The starting design was a 64-residue helical minibinder set against a PBS lyase from Streptomycetaceae. Nothing here was measured: the structures and the effects on binding are all computed predictions.

Target sequence: MRASFIELARHDWAGLRCGCRESGAHLPETFTRLLEARSVEETVGYGLAGHLEEQSMLFQVAPHAVPVILAALAEDLPPFVRGHLLTMLWQLVTGESHLSESEAGEPELEEECCAAAREGIWLLYREAVSGDTETALDILEFVDPDTDRFEAFRSATAARAGKRLPRE

Starting binder: MTFEEIAEIIREHMVDKDHFSRMYERFKAAGSEKAFLRQMIKYLISLGKDPEFWERVYEALRAL

Predicted complex (target, then binder):
């Protein structure tokens, strides 16, 4: 039993607008195939891009997906799945509502995504310390209102990484 | 290669080029243009379209 699937089942996806211009009714299958993929080939056709957002322009399903992504990131995932989820989370917290969503009364979907992401803040800091440091910090810069904490983690991880990466 | 040159390469592949430019300028005003470009390239790699090209662009960004 995986927390990501329990969280996935908590949302009325069919009642939400999706970037494919249909409801989110297909998202349970999309997430399931993505979260169960054992190879890159198995992810073909099950990416979240175009559904949660288009070029960081967010749709109604986006803030509902954030807790599912966080629950999944707490699990052991293949790097290609983890990478996709982290990249998508960055899009969700830094984007803005698609015009169609603003016109439908949802003008601040990015803030809803940020608020949802904050509930997993220590999960994101674990990722910064022991996983995809750069992407986690790029997300945390937008999510964590505690700038002193963020700078402390950015500084500490940069000092560690200097031994393994070219200096920028 | 400069941040501006990398931004233009990415912009040429965007469906909504004006939106991309606005977002880039927002991040640049906040001092976060490198992070924006990094994540946009990672996003494009994750879409699976021409990943070898975008991996080379990513390496050029990392050198800055």

The binder sat mainly on its third helix. From there, F36, Q39 and M40 gathered around target W90, R38 and K42 faced the acidic target residues D132, E134 and D138, and Y43 reached toward target E53 and Q91. On helix 2, F27 also met target W90, while H19, R22 and R26 engaged target E96. The binder loop at positions 14 to 16 ran alongside target Q55. Each variant was built on, and compared with, the best design so far, which I call the reference.

The first swap was Q to I at position 39, where the glutamine lay against target W90, T135 and D138 and hydrogen-bonded to T135 and D138. With I39 in place, the modelled binder appeared to underperform the reference by a wide margin. Isoleucine touched target T87, W90 and D138 but made no hydrogen bonds, which probably left polar target groups covered and without a partner. Binder R26 also traded its salt bridge to target E96 for a hydrogen bond to the T94 backbone.

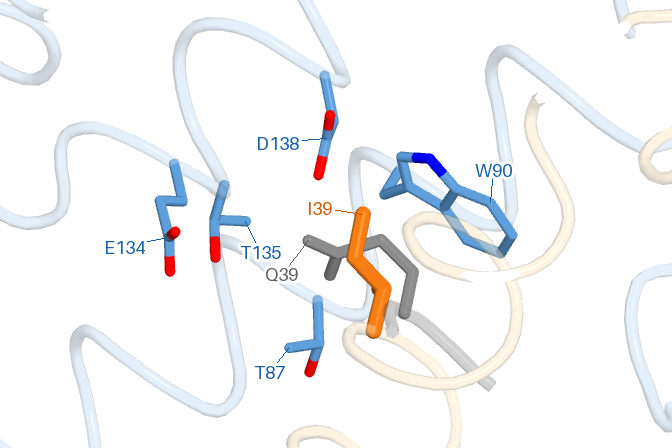
Q to I at position 39, with the old side chain in gray, the new one in orange, and target T87, W90, E134, T135 and D138 in blue. Only one of the repeated predictions is pictured each time, with dashes for its possible hydrogen bonds; the discussion ignores those that don't recur across predictions.

Next came M to F at position 14, a loop residue resting on target Q55. This variant behaved as a compromised binder in the prediction. The ring still touched Q55, and helix 2 picked up contacts with target S56, T94 and E96, but binder V15 lost its backbone hydrogen bond to Q55. The stiffer, bulkier side chain may have displaced the loop.

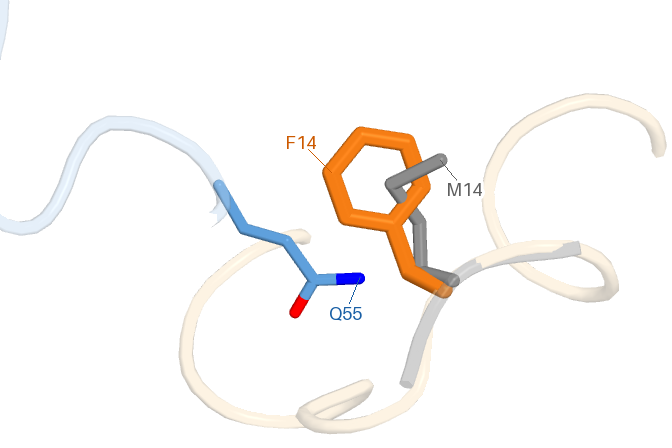
M to F at position 14, beside target Q55.

One residue along, V to E at position 15 replaced a valine whose backbone hydrogen-bonded to target Q55. For the binder in complex with the target, this was predicted to be an affinity-enhancing change, and it became the reference. E15 kept the backbone bond and sat near the like charge of target E54, so the contacts did not explain the gain.

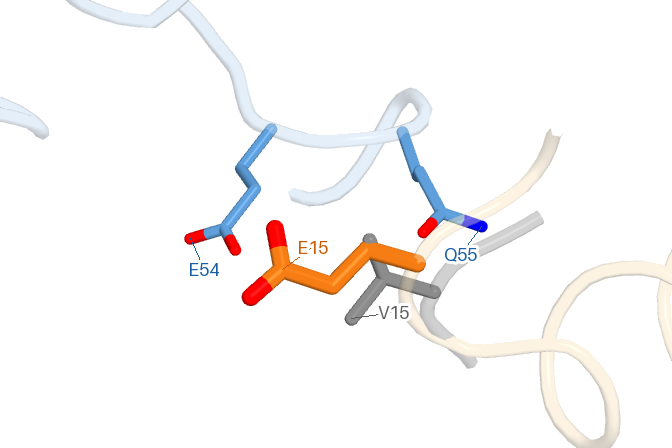
V to E at position 15, with target E54 and Q55.

With E15 carried forward, Q to L at position 39 again removed the amide that bonded to target T135 and D138 beside W90. If tested, this variant should come out far behind the reference. The binder could not be placed on the target with any confidence. Since two differently shaped hydrophobic residues both fared badly, the site likely needed glutamine's hydrogen bonds.

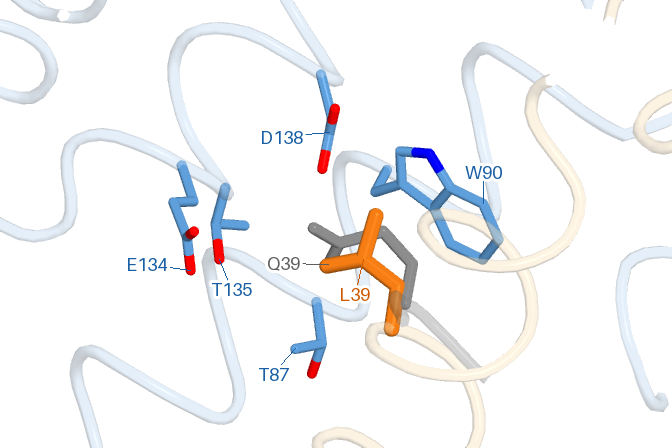
Q to L at position 39, among target T87, W90, E134, T135 and D138.

On helix 2, R to K at position 26 changed an arginine that only grazed target E96 in the reference. Introducing it gave no real shift in predicted binding. The lysine held no lasting contact with the target, suggesting that the arginine's link to E96 had contributed little.

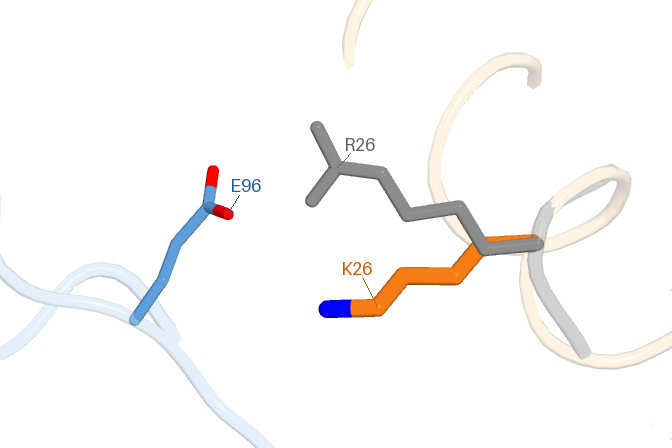
R to K at position 26, near target E96.

Y to S at position 43 removed a helix 3 ring that nestled against target A49, T87, M88 and Q91 and hydrogen-bonded to E53. With S43 in place, the binder appeared to fall far short of the reference in predicted binding. No reliable bound arrangement emerged. Serine has a hydroxyl too, but was presumably too short to reach E53 or cover the surface under the ring.

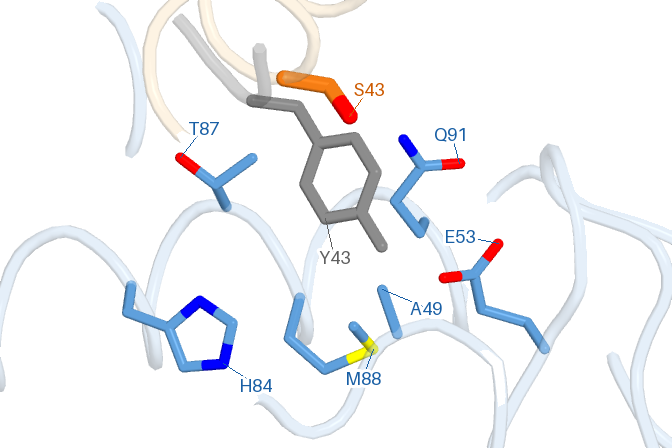
Y to S at position 43, with target A49, E53, H84, T87, M88 and Q91.

Then came F to N at position 27, where the helix 2 phenylalanine leaned on target W90, T94 and F142. The variant behaved as a severely compromised binder in the calculation, and its position on the target was uncertain. A small polar amide was probably a poor substitute against such an aromatic patch.

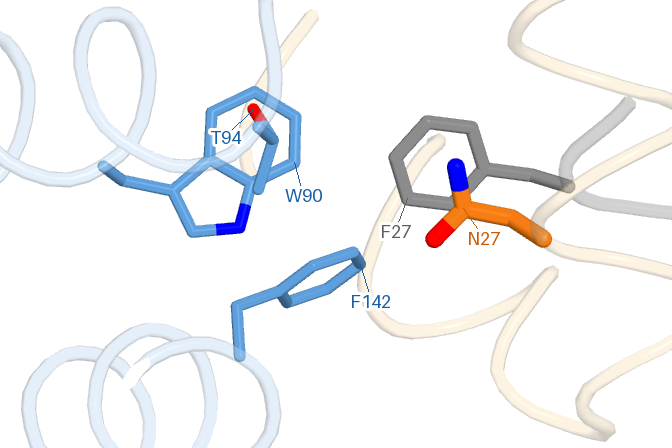
F to N at position 27, facing target W90, T94 and F142.

The same exchange earlier in that helix, F to N at position 20, removed a ring that just brushed target Q55. In the modelled complex this was an essentially affinity-neutral change, and the reference kept F20. The asparagine was similarly marginal to Q55. The contrast with position 27 suggested that the value of a phenylalanine depended on what lay against it.

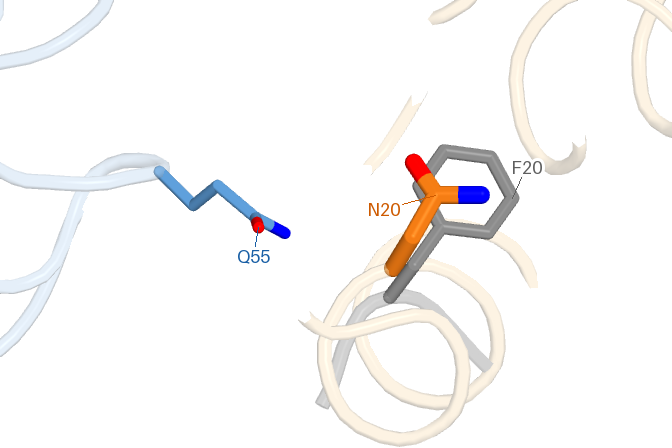
F to N at position 20, near target Q55.

Back in the loop, E to D at position 15 shortened the residue that sat near target E54 and bonded through its backbone to Q55. If tested, it should come out about level with the reference. Aspartate kept the backbone bond and no longer approached E54 closely, so that repulsion had apparently cost little.

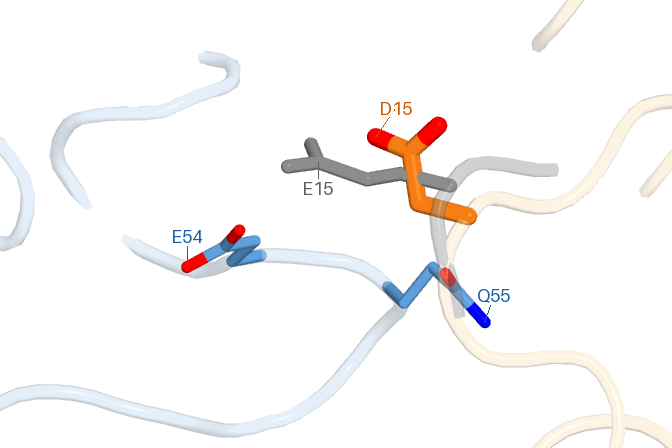
E to D at position 15, alongside target E54 and Q55.

E to G at position 15 removed the side chain near target E54 altogether. Introducing glycine produced no appreciable shift in computed binding, and E15 stayed. The backbone bond to target Q55 survived again. With glutamate, aspartate and glycine all comparable, the earlier gain likely came from losing valine, whose hydrophobic, beta-branched side chain may have suited this loop poorly.

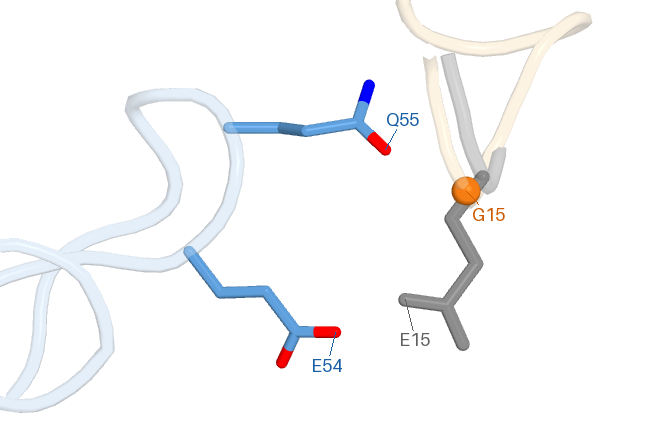
E to G at position 15, shown with target E54 and Q55.

D to T at position 16 altered another loop residue with a backbone hydrogen bond to target Q55. With T16 in place, the binder was predicted to underperform the reference. Yet threonine kept that bond, added another to Q55 and touched target M57, while binder H19 settled against target E96. These contacts did not account for the loss, though aspartate may have supported the loop's shape better.

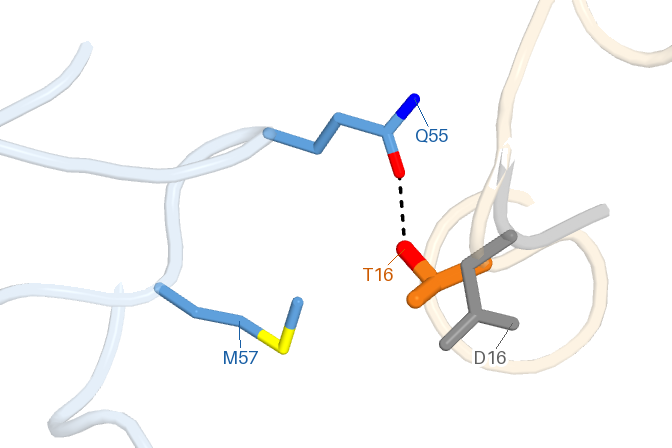
D to T at position 16, next to target Q55 and M57.

On helix 3, K to G at position 42 took away a lysine that, in the reference, formed salt bridges with target D132 and E134 and a hydrogen bond with T135. This variant behaved as a much weaker binder in the prediction, with no trustworthy docked structure. Lost charge pairing was a likely cause, but glycine also destabilizes helices, and this swap could not separate the two effects.

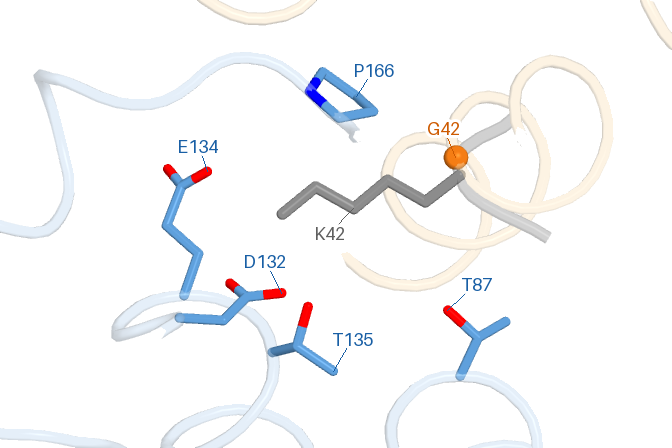
K to G at position 42, with target T87, D132, E134, T135 and P166.

Y to N at position 43 revisited the tyrosine that bonded to target E53 and covered A49, T87, M88 and Q91. For the complex, this was computed to be a strongly affinity-reducing change. As with serine, the binding geometry was left unresolved. A small polar group apparently could not replace the ring's reach and packing.

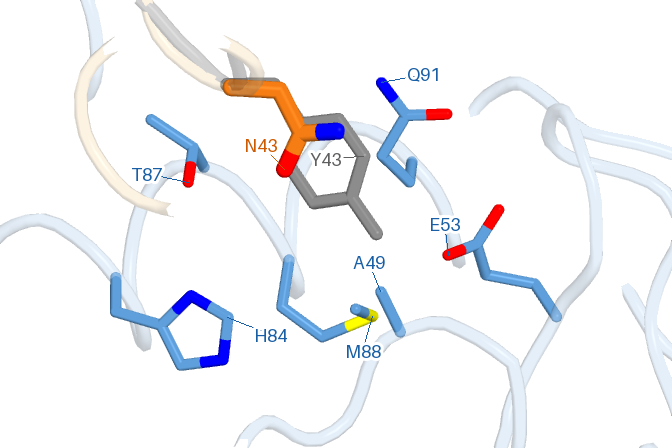
Y to N at position 43, laid onto the earlier design's pose, with target A49, E53, H84, T87, M88 and Q91.

F to I at position 36 changed a helix 3 residue lying against target W90. If tested, this variant should finish roughly even with the reference, which kept F36. Isoleucine still met W90, while binder M23 gained contact with target S56 and W90, and binder H19 packed against target E96. Hydrophobic bulk seemed sufficient here, perhaps helped by the neighbors adjusting.

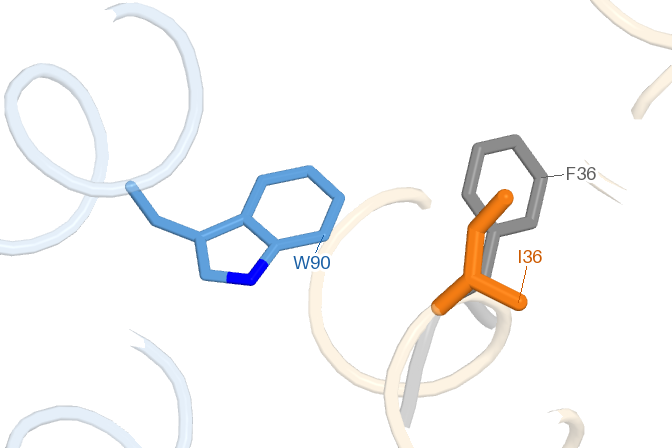
F to I at position 36, against target W90.

R to H at position 38 replaced a helix 3 arginine that lay along target E134 and formed a salt bridge with D138. Introducing it brought a steep decline in predicted binding. Histidine hydrogen-bonded to E134, and binder H19 gained packing against target E96, but the D138 bridge was gone. Being shorter and mostly uncharged, histidine probably could not complement this acidic patch.

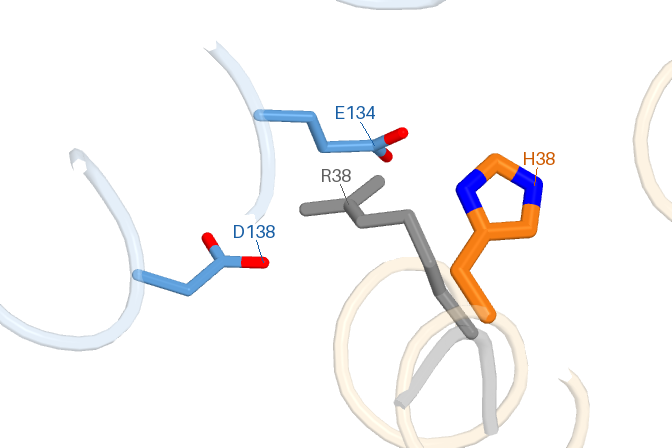
R to H at position 38, opposite target E134 and D138.

Farther along helix 3, S to L at position 46 replaced a serine that touched and hydrogen-bonded to target H84. With L46 in place, the modelled binder appeared to outbind the reference, and the swap was kept. Leucine gave up the hydrogen bond but rested on both H84 and T87 of the target. Binder Y43 left T87, packed against target E53 and gained a hydrogen bond to the Q55 backbone. The benefit may have come from broader nonpolar contact, the reseated tyrosine, or both.

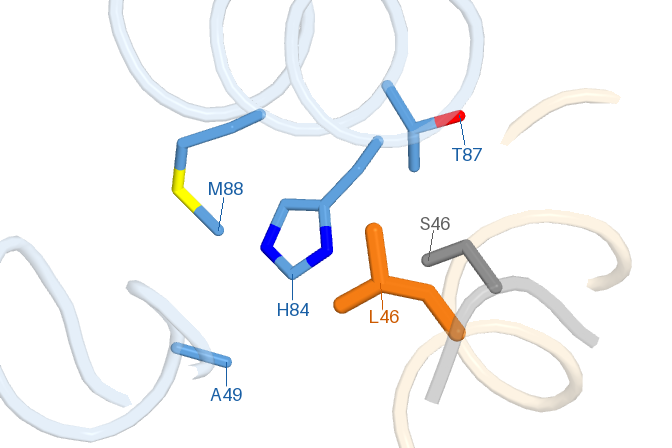
S to L at position 46, with target A49, H84, T87 and M88.

That variant was the best design overall. It carried V to E at position 15 and S to L at position 46, had a confidently modelled interface, and was predicted to bind far better than the start.

Final binder: MTFEEIAEIIREHMEDKDHFSRMYERFKAAGSEKAFLRQMIKYLILLGKDPEFWERVYEALRAL

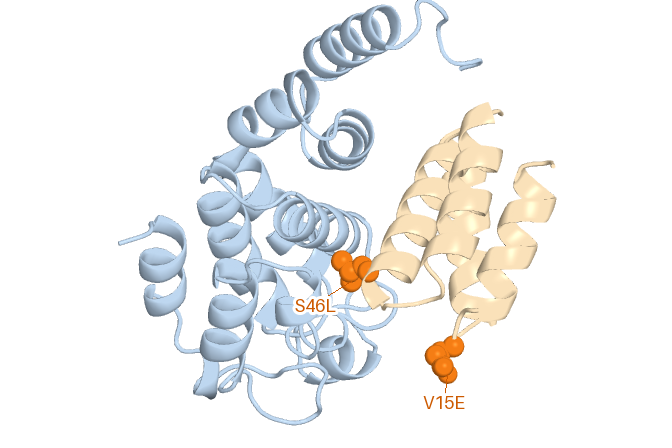
The final complex, with the target in pale blue, the binder in pale orange, and the changed side chains E15 and L46 as orange spheres.

For this target, the predictions favored an interface carried by binder positions 27, 38, 39, 42 and 43. That meant a phenylalanine at 27 against target W90 and F142, a glutamine at 39 bonding to target T135 and D138, long positive side chains at 38 and 42 for target D132, E134 and D138, and a tyrosine at 43 reaching target E53. Leucine was preferred to serine at 46, over target H84 and T87. Position 36 accepted another hydrophobic residue, and 20 and 26 tolerated the swaps tried.

In the binder loop, the predictions favored keeping M14, D16 and backbone hydrogen bonding to target Q55, with glutamate, aspartate or glycine at 15. They argued against phenylalanine at 14, valine at 15 and threonine at 16, and much more strongly against hydrophobic replacements at 39, small polar residues at 27 or 43, and giving up the long cationic side chains at 38 or 42.